# Side-chain requirements of a minibinder for an NADPH-dependent F420 reductase

The starting design is an 83-residue minibinder that lays a helix and a strand against a bacterial NADPH-dependent F420 reductase. The effects of edits on binding are inferred from computed structures and have not been tested experimentally.

Target sequence: MQSWLPEARVVKTLNQVGAEIMADTSGFPVPPVQFMASNDDKAKQVVAALLTDLGFDPLDAGDLTKARLLEPFALTWINQALMQGKGRDWAFGAMSRAGQ

Starting binder sequence: MKKIELENIKAEDLKEVFKKILEDVEKEIEEMIKNGEEGAKSYEDAVLEINVYFEFPDFEDDEEVEFKAIFEYGIFNTKSIFN

Here is the predicted structure of the unmutated complex.
């Protein structure tokens, strides 16, 4: 994948579930996770608001060098959905211990 | 890879873009299946890759934030991704 955007002004997100879920997050008991990677904290705040409005749980993954972690994370979803037979109607959630 | 650029979109606009991409991809997969009759292809074997980027210009702390949302998408075979 090739990026044509200035690195400091880019937020990488919305690649961590199938496109059907990106279009419709209804029906999940908790918001699915969406990591964000960017060098600009204010930009991440704007994107986090958009992700929240879409029905995701936005998680800050750090600077843009962390985008390379999000690519294999996306492949993990694809493997479980398509190769291991789980189907497309699921997503990752982040759970914290109670009282944390 | 196809590309869509939009400015200052809201969450509902994002949903609409993903719906349009899904519709475009379904039509493309149907055409691929028709054209490859000798080898059966199924969109269950296809992976839709979408990359979304948000590009922000320079701004001051008290300025309204503007941005572009850029969608790049294409269809890939699962075997080509893992092999």
């Amino acid at each position: 994948m090739q990026s044509w955007l200035p690195e400091a002004r880019v937020v990488k997100t919305l690649n961590q579930v199938g496109a059907e879920i990106m279009a419709d997050t209804s029906g999940f008991p908790v918001p699915p996770v969406q990591f964000m990677a960017s060098n600009d904290d204010k930009a991440k705040q704007v994107v986090a608001a958009l992700l929240t409005d879409l029905g995701f749980d936005p998680l800050d993954a750090g600077d843009l060098t962390k985008a390379r972690l999000l690519e294999p994370f996306a492949l993990t979803w694809i493997n479980q959905a398509l190769m291991q037979g789980k189907g497309r109607d699921w997503a990752f959630g982040a759970m914290s211990r109670a009282g944390q | 890879m196809k590309k869509i650029e939009l400015e200052n979109i809201k969450a509902e606009d994002l949903k609409e873009v993903f719906k349009k991409i899904l519709e475009d991809v379904e039509k493309e997969i149907e055409e691929m299946i028709k054209n490859g009759e000798e080898g059966a292809k199924s969109y269950e074997d296809a992976v839709l890759e979408i990359n979304v980027y948000f590009e922000f210009p320079d701004f001051e702390d008290d300025e309204e934030v503007e941005f572009k949302a850029i969608f790049e998408y294409g269809i890939f075979n699962t075997k080509s991704i893992f092999n």

The binder's first helix rests on target Ala19, Met22, Ala23 and Leu54. Its second strand and the following loop run along the target's chain, with Phe54 and Phe56 forming backbone hydrogen bonds to target Val11 and Arg9. These rings and binder Phe67 cover a nonpolar patch around target Val46, Val47 and Leu50. Each mutant is compared with the working design, the best obtained up to that point.

## The loops and the first helix

The first mutant, Ile9 to Pro with Phe59 to Asp, is predicted to gain affinity. Position 9 only grazes target Leu50 in either form, while Asp59 gives up the ring's contact with target Lys42. Binder Pro57 acquires a backbone hydrogen bond to target Arg9. Proline may stiffen its loop, but neither edit can be credited alone. Both enter the working design.

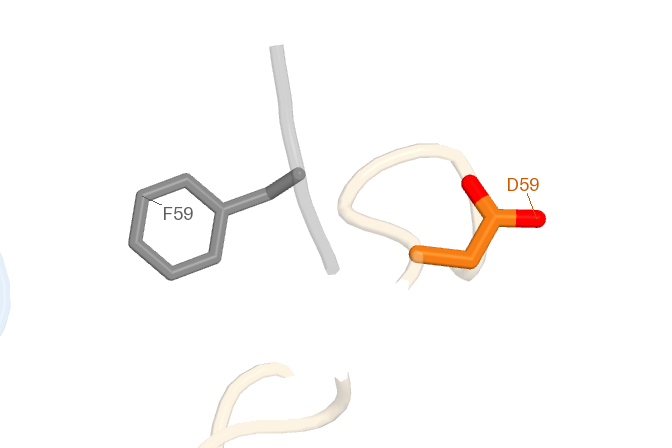
Phe59 to Asp, with the old binder laid onto the new pose and no target residue near enough to draw; in close-ups the old side chain is gray, the new one orange and target residues blue. Throughout, dashed lines are the polar contacts of just the one model drawn; the text follows the consensus of the predictions, so the two can differ.

For Glu60 to Ala with Phe67 to Leu, the computed result is a loss in binding. Position 60 has no lasting contact before or after. Phe67 packs against target Val46 and Leu50, which the smaller leucine hardly reaches, making this the likelier cause.

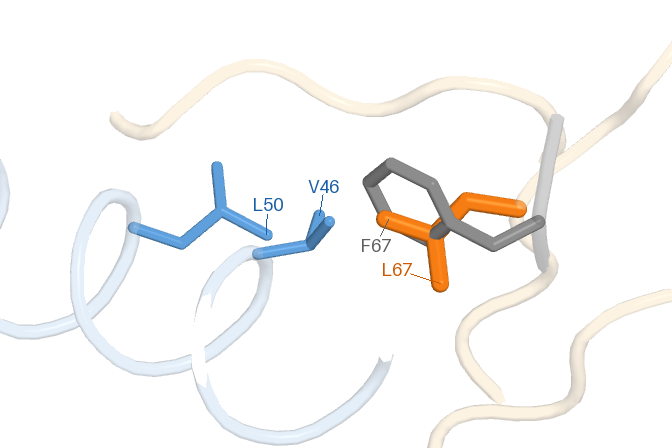
Phe67 to Leu beside target Val46 and Leu50.

With Phe18 to Trp and Glu60 to Leu, the modeled binder appears to bind less tightly. Trp18 meets target Leu14, Met22 and Ala23 just as phenylalanine does, and Leu60 merely brushes target Arg9. The contacts leave the loss unexplained.

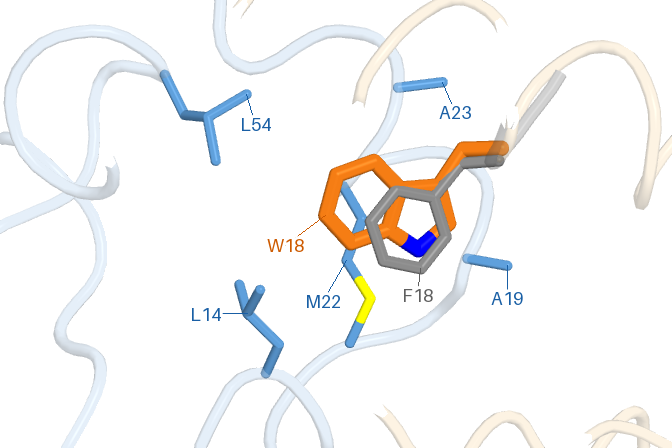
Phe18 to Trp among target Leu14, Ala19, Met22, Ala23 and Leu54.

Combining Lys15 to Leu, Val52 to Leu and Phe56 to Pro is expected to cost a great deal of affinity. The original residues pack on target Leu54, Leu14 and the Val46 patch, respectively, but the mutant cannot be placed reliably on the target. Pro56 is a plausible culprit, since it lacks both the aromatic ring and the amide hydrogen used in strand pairing.

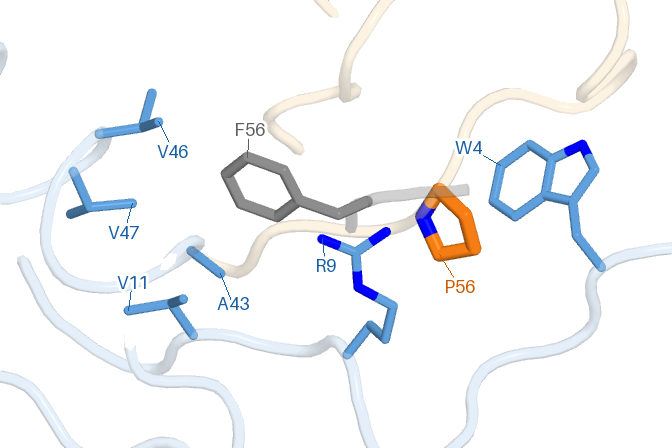
Phe56 to Pro, laid onto the earlier design's pose, near target Arg9, Ala43, Val46 and Val47.

Lys19 to Met with Phe67 to Leu gives a predicted loss in binding. Met19 packs on target Ala23, which lysine only skims, but Leu67 again falls short of target Val46 and Leu50. The repetition suggests that this patch needs a larger side chain.

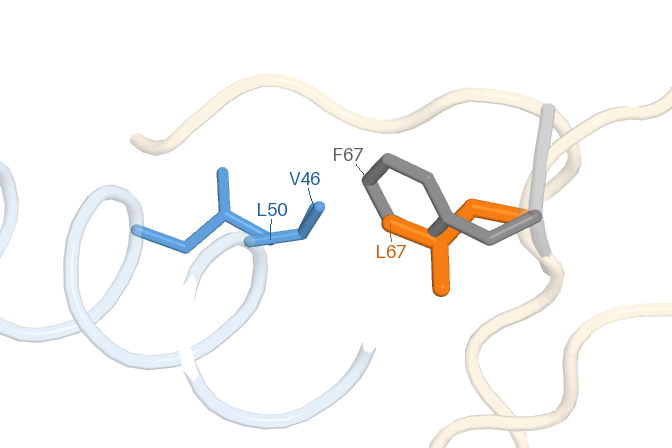
Phe67 to Leu, from the mutant carrying Met19, beside target Val46 and Leu50.

With Pro57 to Tyr and Lys68 to Ala, modeled binding appears about as tight as before. Position 57 holds target Arg9 through its backbone, a bond that tyrosine preserves, and position 68 stays out of steady contact. Neither edit is retained.

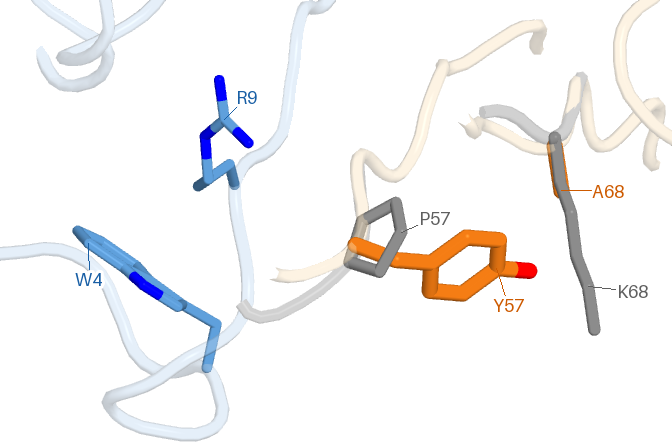
Pro57 to Tyr and Lys68 to Ala, with target Trp4 and Arg9.

The mutant carrying Pro9 to Ile and Lys15 to Phe is predicted to lose much affinity. Ile9 loses proline's faint touch on target Leu50. Phe15 keeps target Leu54 and adds Ala23, but binder Leu22 leaves target Glu20 and binder Phe54 leaves target Leu50. The bulky ring may shift the binder, although removing the proline could also contribute.

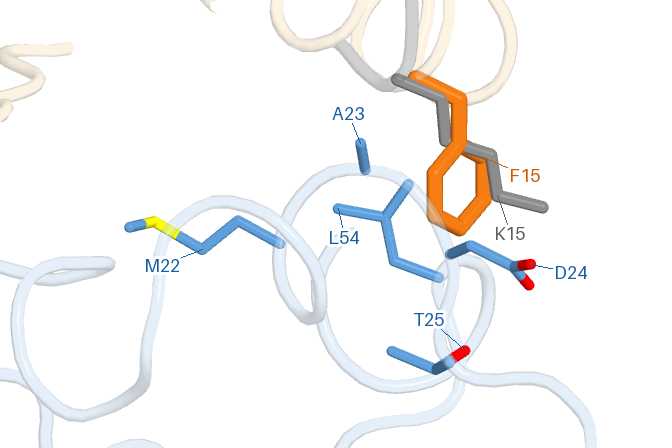
Lys15 to Phe near target Met22, Ala23 and Leu54.

For Lys19 to Trp with Phe67 to Trp, computed binding weakens. Trp19 makes fuller contact with target Ala23, while Trp67 keeps target Val46 but loses Leu50. Position 67 therefore seems to depend on shape as well as size.

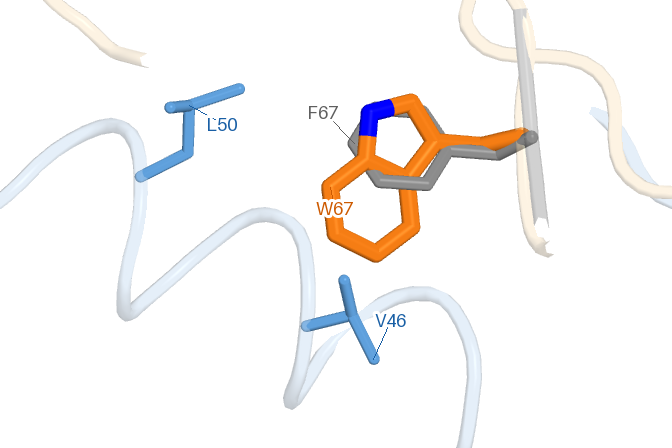
Phe67 to Trp beside target Val46 and Leu50.

## The strand and its neighboring helices

With Glu44 to His, Glu49 to Lys and Glu66 to Asp, the modeled binder appears to bind more tightly. Positions 44 and 66 make no steady contact in either form. Lys49 forms a salt bridge with target Glu71, where the glutamate had no partner and, in the starting model, sat close to this like charge. The charge reversal is the most evident explanation, though it is not tested alone. All three edits are carried forward.

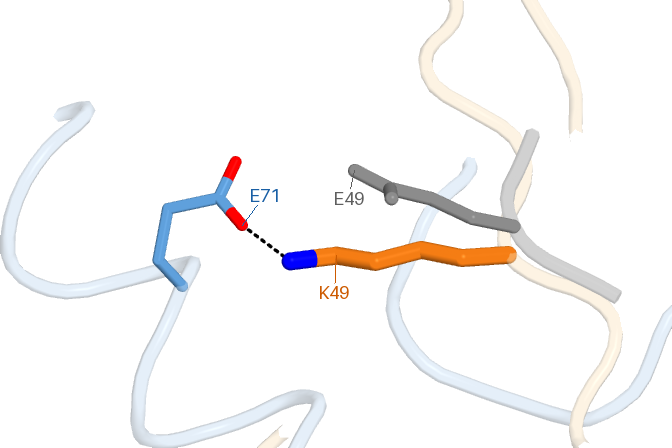
Glu49 to Lys with target Glu71.

Leu22 to Ile with Thr78 to Leu is expected to raise affinity. Ile22 keeps leucine's packing on target Ala19 and Glu20, whereas Leu78 drops threonine's contact with target Met83. Binder Phe18 now reaches target Ala19, and binder Tyr43 hydrogen bonds to the backbone of target Ala19 and Glu20. Better seating here may outweigh the disappearance of the Lys49 salt bridge. Both edits join the working design.

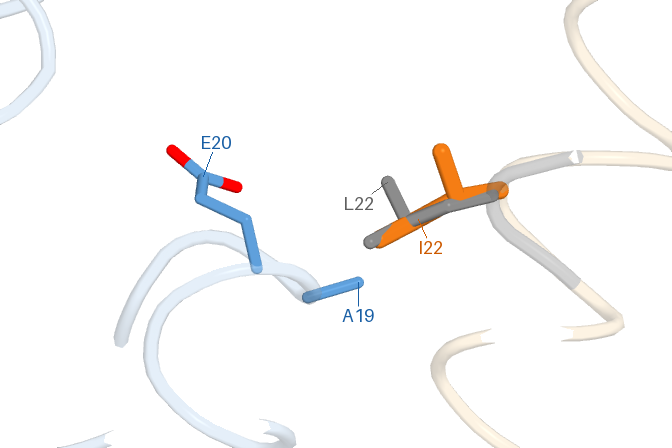
Leu22 to Ile against target Ala19 and Glu20.

## The strand edge and the aromatic contacts

For Tyr53 to Arg with Asp59 to Phe, the prediction is parity with the working design. Arg53 keeps tyrosine's contact with target Val10 but loses Lys12, while Phe59 adds packing on target Arg9 and Lys42. Binder Asp58 gains a salt bridge to that arginine as Pro57 loses its bond to it. These changes may offset each other, and the edits are set aside.

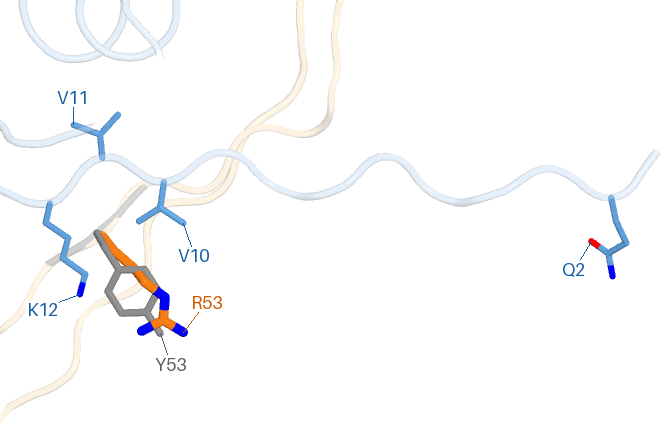
Tyr53 to Arg near target Val10, Val11 and Lys12.

With Phe56 to Ile and Leu78 to Ile, the binder appears in the model to hold less tightly. Ile56 preserves backbone pairing with target Arg9 but no longer packs on target Ala43, Val46 and Val47. Ile78 picks up target Met83, apparently too little to replace the ring's nonpolar packing.

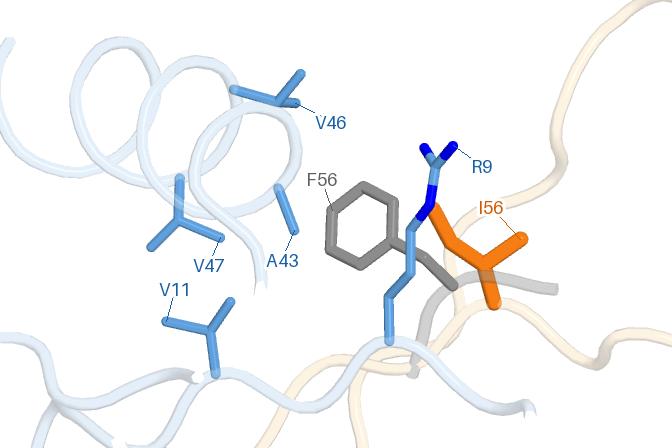
Phe56 to Ile among target Arg9, Val11, Ala43, Val46 and Val47.

The mutant with Pro57 to Ile, Glu64 to Lys and Phe67 to Tyr is predicted to keep roughly the same affinity. Ile57 loses the backbone bond to target Arg9, and position 64 makes no lasting contact either way. Tyr67, unlike leucine or tryptophan, maintains packing on both target Val46 and Leu50, consistent with a preference for a six-membered ring. The working design is unchanged.

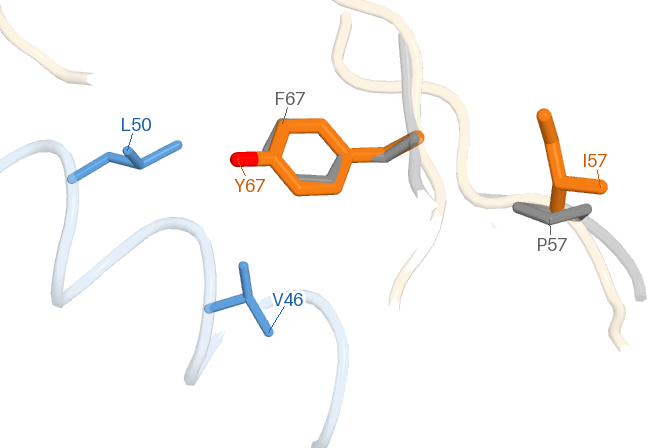
Phe67 to Tyr and Pro57 to Ile, with target Val46 and Leu50.

Pro9 to Asp with Phe18 to Leu produces a large computed loss in binding. Asp9, like proline, scarcely meets target Leu50. Leu18 retains target Met22 and Ala23 but loses Leu14 and Ala19, and binder Tyr43 loses its bonds to the target backbone. The ring probably helps seat this region, though the missing proline may share responsibility.

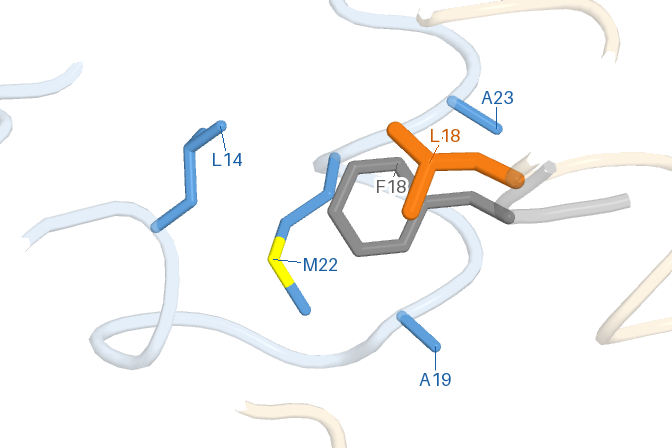
Phe18 to Leu among target Leu14, Ala19, Met22 and Ala23.

## The loops on either side of the strand

With Pro57 to Ile and Asp59 to Phe, modeled binding appears essentially unchanged. Ile57 gives up the bond to target Arg9, while Phe59 packs on target Arg9 and Lys42. Restoring this ring again makes little net difference, hinting that Pro9 matters more than Asp59 in the first mutant. Neither edit is adopted.

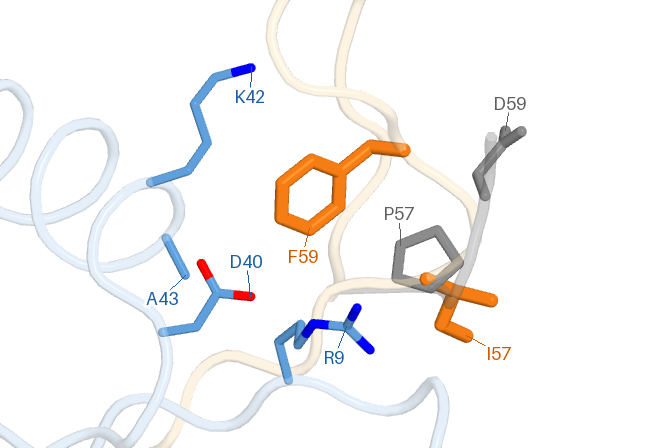
Asp59 to Phe and Pro57 to Ile near target Arg9, Asp40, Lys42 and Ala43.

His44 to Glu with Asp58 to Glu is expected to leave affinity about level. Both residues at position 44 pack on target Arg88. Glu58 escapes the aspartate's proximity to the like-charged target Glu7 but only brushes target Pro6 and Arg9. The working design keeps His44 and Asp58.

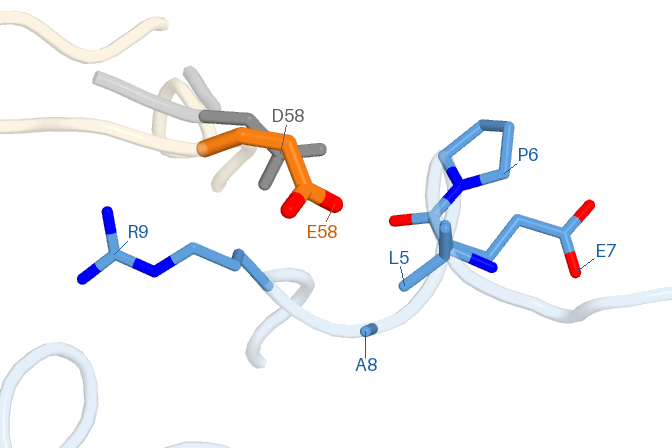
Asp58 to Glu near target Pro6, Glu7 and Arg9.

For His44 to Leu with Lys49 to Glu, the predicted result is a large loss in binding. Leu44 leaves target Arg88, and Glu49 loses lysine's slight contact with target Glu71. Binder Tyr43 also forfeits its bonds to the backbone of target Ala19 and Glu20. Returning an acid to the neighborhood of Glu71 may be unfavorable, but Leu44 could equally disturb the Tyr43 loop.

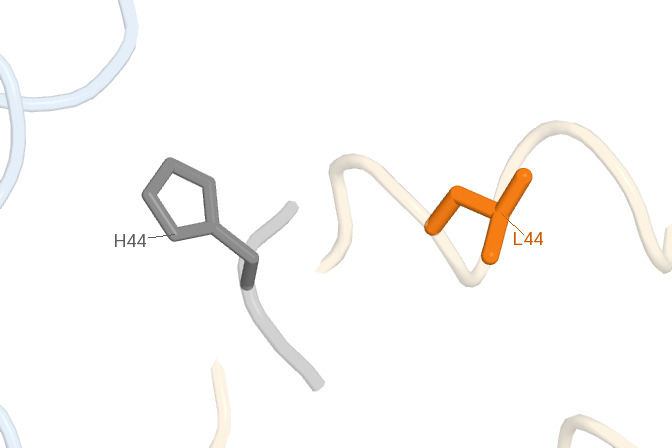
His44 to Leu, with the old binder laid onto the new pose and no target residue near enough to draw.

## The interface as a whole

The best design is the one formed by adding Ile22 and Leu78, and it also carries Pro9, His44, Lys49, Asp59 and Asp66. It has a confidently modeled interface and is predicted to bind far better than the starting design.

Final binder sequence: MKKIELENPKAEDLKEVFKKIIEDVEKEIEEMIKNGEEGAKSYHDAVLKINVYFEFPDDEDDEEVDFKAIFEYGIFNLKSIFN

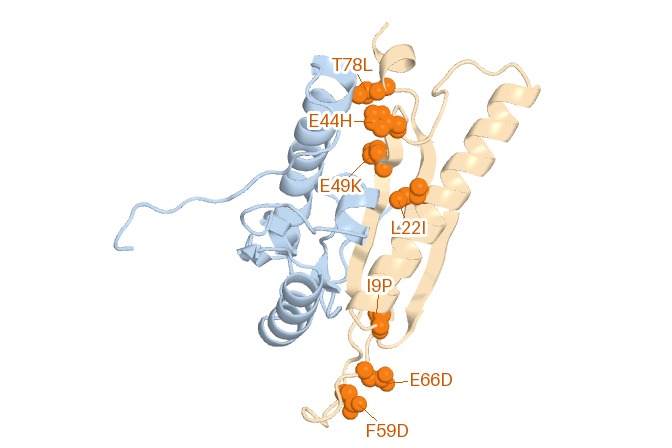
The final complex, with the target pale blue, the binder pale orange and side chains that differ from the start as orange spheres.

The predictions favor a binder that pairs its backbone with target Arg9, Val11 and Thr13 through positions 56, 54 and 52, and covers the adjoining nonpolar surface with well-fitted rings. These are Phe18 against target Leu14, Ala19, Met22 and Ala23, Phe54 and Phe56 around target Val47, and Phe or Tyr at 67 over target Val46 and Leu50. Ile22 and the hydrogen-bonding Tyr43 appear to secure the region around target Ala19 and Glu20.

With less certainty, because the edits come in groups, the models favor Pro9, Lys15, a polar residue at 44 and lysine over glutamate at 49, near target Glu71. Binder positions 57 to 59 tolerate variation. The substitutions to avoid are leucine or tryptophan at 18 and 67, proline or isoleucine at 56, and hydrophobic replacements for Lys15, all of which accompany weaker predicted binding.